Interviewer: The target is an Mss4-like protein, possibly a single domain of it: MPIKSYSDLGGKWPTGIVRCPFDSCNTRIIALTPQLASTEVLLENAPSMAAQGKSFLQVNDVWDFDNVGVSRTAPDLEKSEAVGQLSKVERLLICGECDKGPIGFAGYVNAQDSDVKNLRYYLSCDTVKYDV

The starting binder is a nanobody: QVQLVESGGGLVQPGGSLRLSCAASGRDGRLTNFDFLAWFRQAPGQGLEAVATIYTASGNTYYADSVKGRFTISRDNSKNTLYLQMNSLRAEDTAVYYCAARRIFDGSSKYWGQGTLVTVSS

Predicted starting complex, target first:
């Protein structure tokens, strides 16, 4: 089945697999379910992602990821502005298999929080690909 | 290459107790190498439910509302073993219990055990 971009979905959310967008990888990132699709949100202040776009899927449970890693640094993480439900953007997300990204970002609802259990995650709709 | 092996499941009467163990082994299989350690369960015909989680850096623990006050997650790093103490067991606790370990910082990995059955029945 052909791998699709966010624009190829045409405003519809089938079930399937969210995959790493990088050519040599294509690893499974997370299942694309109706529950995940319902989290779609526009985030104007989001950090720059590997692809342009401001639409994101919210992942509230790290255990839902099949494959994800956390980037060590990114230039835009020094911003202090709130993004979505986050008062603090802490990290960028990368593919855990190929280490390329950013494919998303993570941060804390409370700016004083540093406990990894409280990270909330956003995946860039335009960056990842869809195997549907 | 990490293996997680659960044990301690079985048949128990309502109100009883069981202690589940999850022994970790293999290269990079030290429990301290993971960011999250957890127990999940799956009742017949249901999806997976996260029951209890430890965040290894802080030692903080978190529980599903359905088990708060009855279940305790813990670990023994010298034995490389994760535990779930289950007290005041109820019929609705009947499920296959899985241990899981996850790393997302400075690496990426996720491992699941094969499961151990807990049946709470008269």
């Amino acid at each position: 089945m052909p791998i699709k971009s966010y624009s190829d979905l045409g405003g519809k959310w089938p079930t399937g697999i969210v995959r790493c967008p990088f050519d040599s990888c294509n690893t499974r990132i997370i299942a694309l379910t109706p529950q995940l699709a319902s989290t779609e949100v526009l985030l104007e202040n989001a950090p720059s992602m590997a692809a342009q776009g401001k639409s994101f899927l919210q992942v509230n449970d790290v255990w839902d990821f099949d494959n994800v890693g956390v980037s060590r640094t990114a230039p835009d993480l020094e911003k202090s502005e709130a993004v979505g439900q986050l008062s603090k953007v802490e990290r960028l997300l990368i593919c855990g298999e190929c280490d390329k990204g950013p494919i998303g970002f993570a941060g804390y609802v409370n700016a004083q929080d540093s406990d990894v259990k409280n990270l909330r995650y956003y995946l860039s709709c335009d960056t990842v690909k869809y195997d549907v | 290459q990490v293996q997680l092996v659960e044990s301690g499941g079985g048949l128990v009467q309502p109100g009883g107790s069981l202690r589940l163990s999850c022994a970790a082994s293999g290269r990079d299989g030290r429990l301290t190498n993971f960011d999250f350690l957890a127990w999940f369960r799956q009742a017949p015909g249901q999806g997976l439910e996260a029951v209890a989680t430890i965040y290894t850096a802080s030692g903080n623990t978190y529980y599903a509302d359905s088990v708060k006050g009855r279940f305790t997650i813990s670990r023994d790093n010298s034995k490389n073993t994760l535990y779930l103490q289950m007290n005041s067991l109820r019929a609705e606790d009947t499920a296959v219990y899985y241990c899981a370990a996850r790393r997302i910082f400075d690496g990426s990995s996720k491992y699941w055990g094969q499961g151990t059955l807990v049946t709470v029945s008269s």

With each chain numbered sequentially, where is the site?

Designer: It spans target V62, W63 and the loop from F65 to V70, along with R91, G96, D115 to L119, and Y121. All structures and binding outcomes here are computed rather than measured.

Interviewer: In what direction, if any, would the binder substitution Y55D move binding?

Designer: Downward, by prediction. Binder Y55, in CDR2, rests against target V116 and K117, whereas the variant has no reliable pose. Aspartate probably offers too little nonpolar surface, and brings negative charge near target D115.

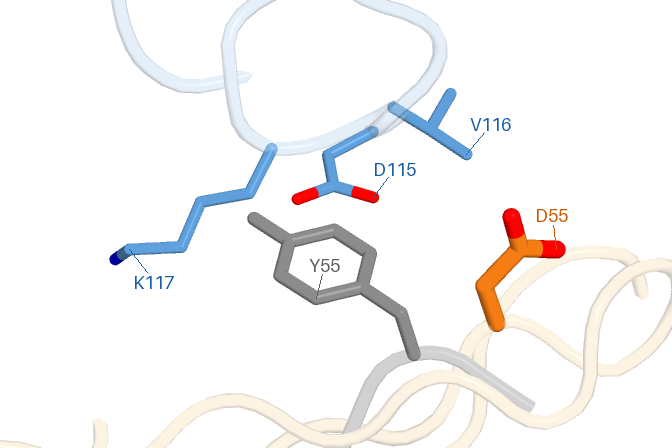
Y55D beside target D115, V116 and K117, with the old side chain gray, the new one orange and target residues blue. These views use one predicted model apiece and draw its polar contacts as dashes; some don't hold up in repeat predictions, and the text doesn't count them.

Interviewer: Is F36L+Y62W favourable or unfavourable?

Designer: Neither; it looks neutral in the model, so the starting design remains the baseline. Binder F36, in CDR1, touches target V62, W63 and V116, while leucine keeps only W63. Binder Y62, in CDR2, lies against target K117, while tryptophan finds no steady partner. Elsewhere, binder I104 loses target V62, and binder D106 gains packing against target R72. The contacts don't explain why these losses are tolerated.

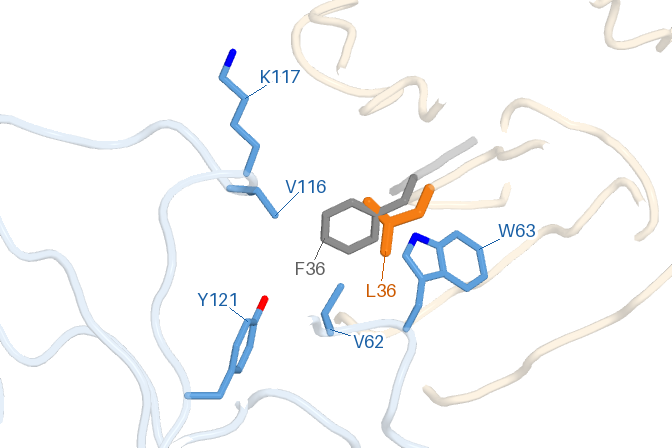
F36L with target V62, W63 and V116.

Interviewer: What happens when the binder carries R102I+F105Q?

Designer: Predicted binding deteriorates sharply, with no dependable pose. In CDR3, binder R102 hydrogen-bonds to the backbone of target V62 and F65 and leans on target W63 and F65. Binder F105 nestles among target V70, R91, V116 and L119. Isoleucine cannot make those hydrogen bonds, and glutamine replaces a hydrophobic ring with a polar amide, so either could contribute.

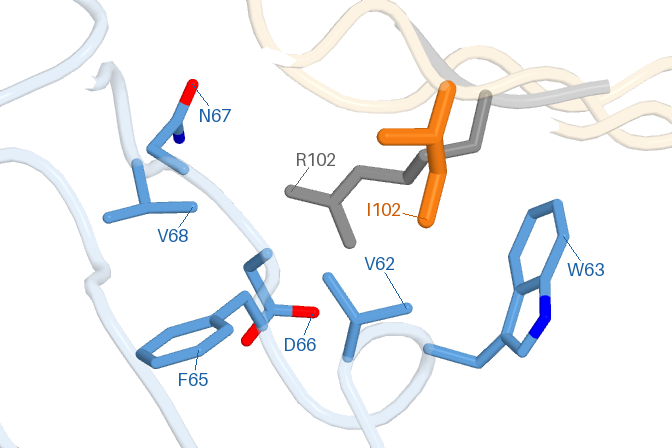
R102I with target V62, W63 and F65.

Interviewer: Is binding enhanced by F105Q alone?

Designer: No, it is predicted to be greatly diminished. The variant cannot be placed with confidence even with binder R102 intact, suggesting that the largely nonpolar patch around target V70 and V116 needs a hydrophobic partner.

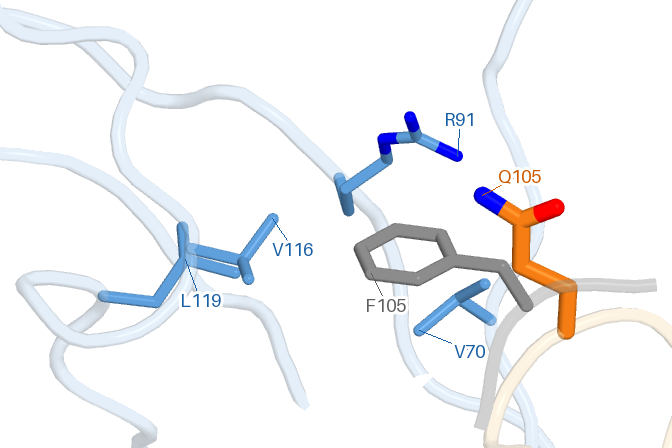
F105Q with target V70, R91, V116 and L119.

Interviewer: Which way, if any, would A38L+I104A move binding?

Designer: Far downward in the prediction, leaving the pose uncertain. Binder A38, in CDR1, touches target W63. Binder I104, in CDR3, contacts target V62, V70 and Y121, and shares a backbone hydrogen bond with that V70. Leucine may crowd the tryptophan, while alanine may remove the packing that steadies the backbone pairing. Their effects aren't separated.

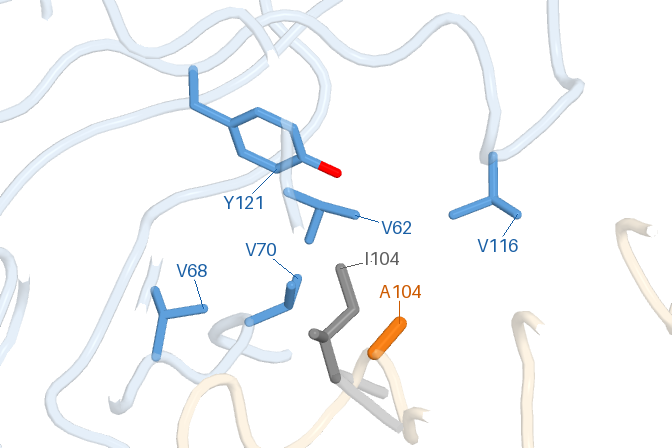
I104A, laid onto the earlier design's pose, with target V62, V70 and Y121.

Interviewer: Is F105Y favourable or unfavourable?

Designer: Unfavourable, as computed, though less so than glutamine. Tyrosine retains the ring that meets target V70, R91, V116 and L119 in the baseline, but no trustworthy pose emerges. Its hydroxyl may be too bulky or too polar for that spot.

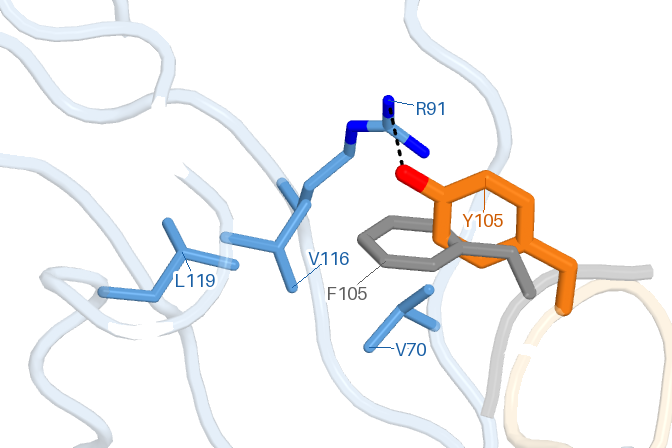
F105Y with target V70, R91, V116 and L119.

Interviewer: What happens with A57G+D106E?

Designer: Predicted binding improves, and both substitutions enter the baseline. Binder position 57, in CDR2, has no steady contact as either alanine or glycine. In CDR3, binder D106 forms a salt bridge with target R72, whereas the longer glutamate only grazes target V70 and R72. These contacts don't account for the gain, and neither substitution can be credited alone.

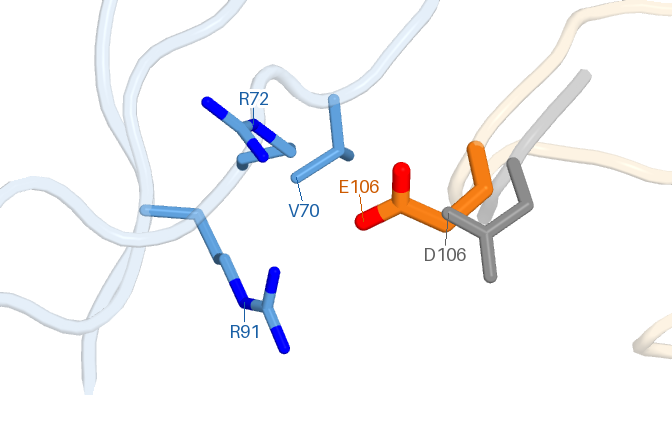
D106E with target V70, R72 and R91.

Interviewer: Does S108Y enhance binding over that new baseline?

Designer: No, modelled binding is much diminished. Binder S108, in CDR3, hydrogen-bonds to the backbone of target V68 and sits against target G96. With tyrosine, the pose is unresolved. Its ring probably cannot fit where serine's short side chain approaches the backbone.

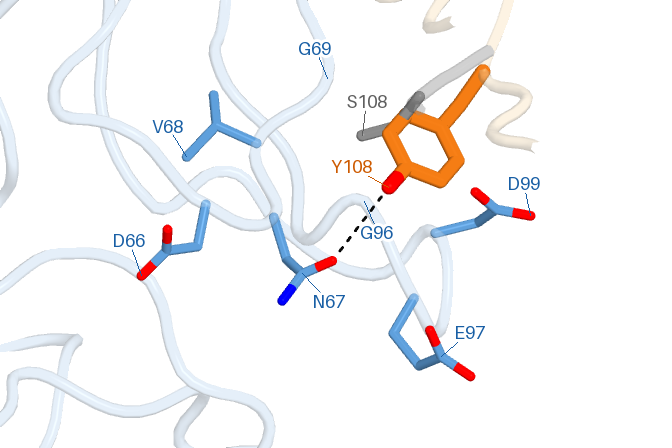
S108Y with target V68, G69 and G96.

Interviewer: In what direction, if any, would Y55D+E106N move binding?

Designer: Steeply downward, by prediction. Binder D55 still touches target V116, as tyrosine does in this baseline. Binder N106 brushes target R72 but lacks glutamate's complementary charge and its faint contact with target V70. Binder F105 also loses target V116, so the disturbance may spread beyond the substituted positions.

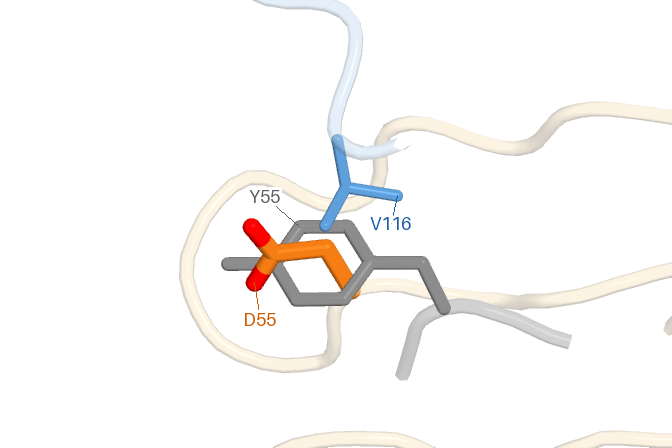
Y55D with target V116.

Interviewer: Is A100L+I104S favourable or unfavourable?

Designer: Strongly unfavourable in the model, with no reliable placement. Binder A100, in CDR3, lies against target W63, where leucine may be too large. In this baseline, binder I104 runs along target V62, V68, G69 and V70, a surface that small, polar serine would probably cover poorly. Either change could be responsible.

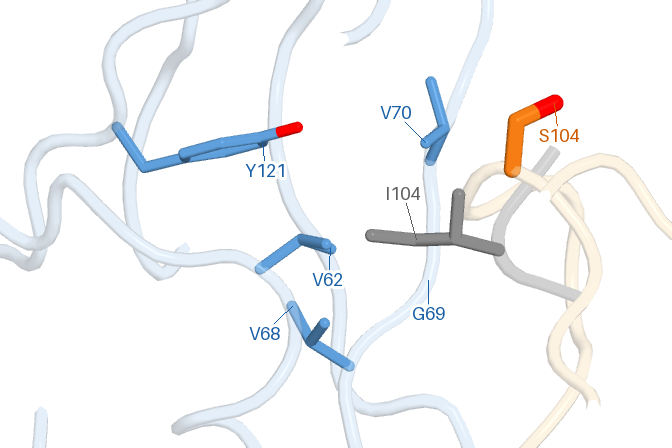
I104S with target V62, V68, G69 and V70.

Interviewer: What happens when the binder carries F36R+Y62F?

Designer: Binding is expected to deteriorate badly, and the pose is uncertain. Arginine brings charge to where binder F36 meets the hydrophobic target residues V62, W63 and V116. In this baseline, binder Y62 contacts target D115 and K117 and hydrogen-bonds to the aspartate, and phenylalanine lacks the hydroxyl for that bond. Both are plausible costs.

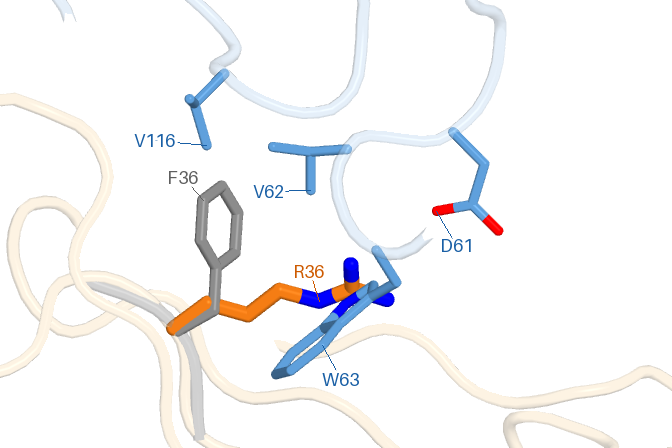
F36R, laid onto the earlier design's pose, with target V62, W63 and V116.

Interviewer: Is binding enhanced by Y55D alone on this baseline?

Designer: No, the prediction is diminished binding. Aspartate keeps tyrosine's contact with target V116 but sits near target D115, where like charges probably repel. Binder I104 also loses its packing against target V70. The drop is smaller than with Y55D+E106N, suggesting that E106N adds a cost in that design.

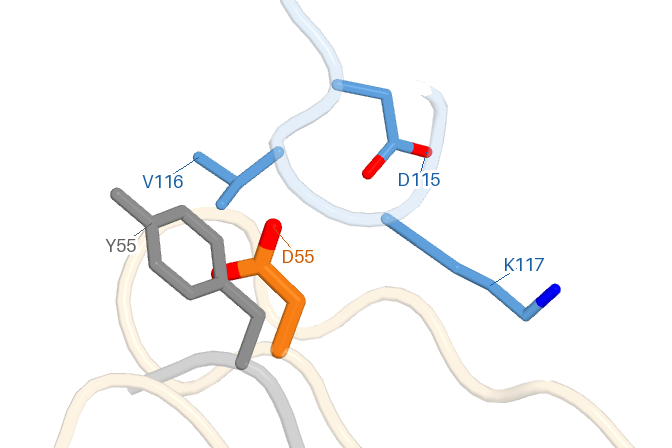
Y55D with target D115, V116 and K117.

Interviewer: Which way, if any, would F105W+S108W move binding?

Designer: Far downward, by prediction, with no dependable pose. In the baseline, binder F105 fits against target V70, V116 and L119, while binder S108 hydrogen-bonds to the backbone of target V68 and touches target G96. Tryptophan may overfill either space, and it also removes the serine's hydroxyl.

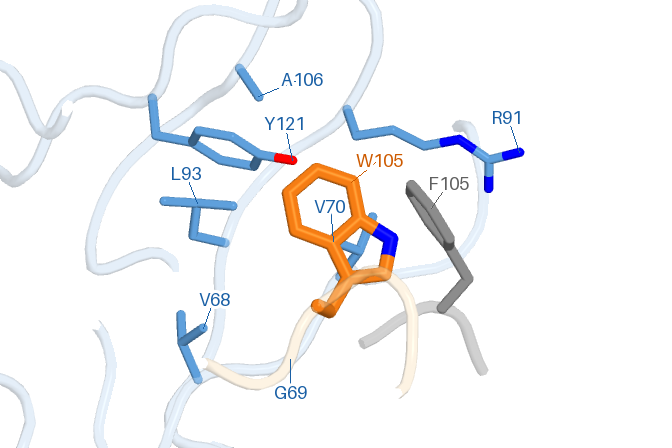
F105W, laid onto the earlier design's pose, with target V70, R91 and Y121.

Interviewer: Is R102D+G107R favourable or unfavourable?

Designer: Strongly unfavourable for modelled binding, and the pose is unresolved. Aspartate cannot donate binder R102's hydrogen bonds to the backbone of target V62 and F65. Binder G107, in CDR3, only skims target G69, but arginine there may crowd or reshape the loop. Neither effect is isolated.

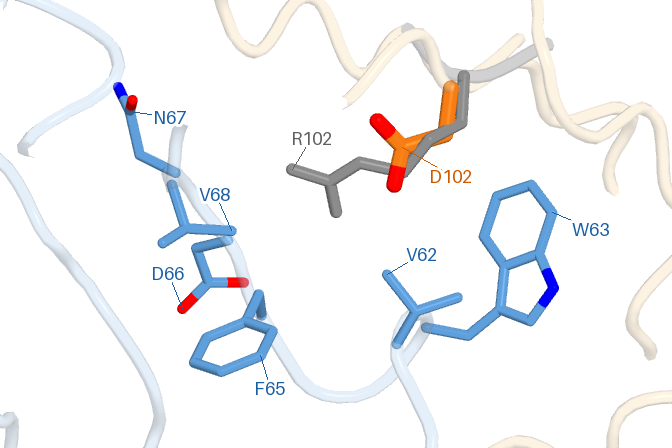
R102D with target V62, W63 and F65.

Interviewer: What happens when the binder carries Y55I?

Designer: Computed binding improves greatly, and the substitution joins the baseline. Where tyrosine touches target V116, isoleucine rests against target K117, while binder K110 loses a hydrogen bond to the backbone of target W63. A compact hydrophobic side chain may suit the hydrocarbon stem of target K117 without repelling target D115, though the contacts don't explain so large a gain.

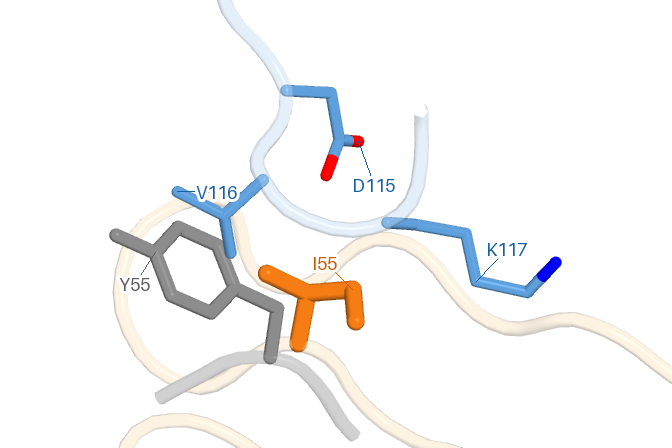
Y55I with target D115, V116 and K117.

Interviewer: Which design is best overall?

Designer: The best design carries Y55I+A57G+D106E and is predicted to bind far better than the start: QVQLVESGGGLVQPGGSLRLSCAASGRDGRLTNFDFLAWFRQAPGQGLEAVATIITGSGNTYYADSVKGRFTISRDNSKNTLYLQMNSLRAEDTAVYYCAARRIFEGSSKYWGQGTLVTVSS

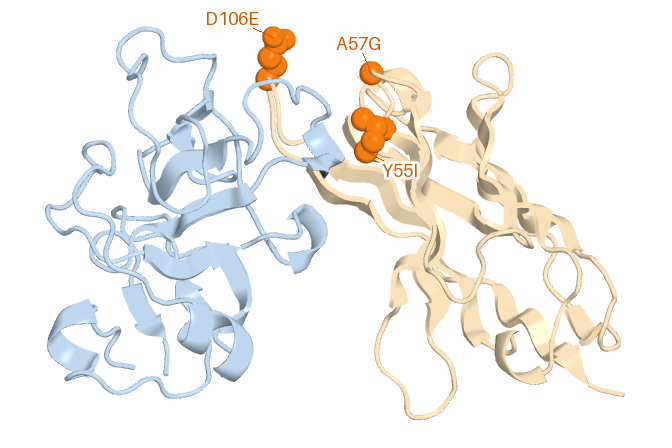
The final complex, with the target pale blue, the binder pale orange and the side chains that differ from the start as orange spheres.

Interviewer: What does this target want from a binder?

Designer: The predictions favour surrounding target W63 with binder F36, F40, W112 and small residues at 38 and 100. They favour binder R102, S108 and K110 for hydrogen bonds to the target backbone, and hydrophobic I104 and F105 against target V70. In CDR2, binder N60 and Y62 hydrogen-bond to target D115, and isoleucine is preferred at 55. The predictions disfavour aspartate at binder 55, polar groups at 105 and bulk at 108. Less certainly, because the substitutions come in pairs, they also disfavour replacing binder R102, shrinking I104 or putting charge at 36.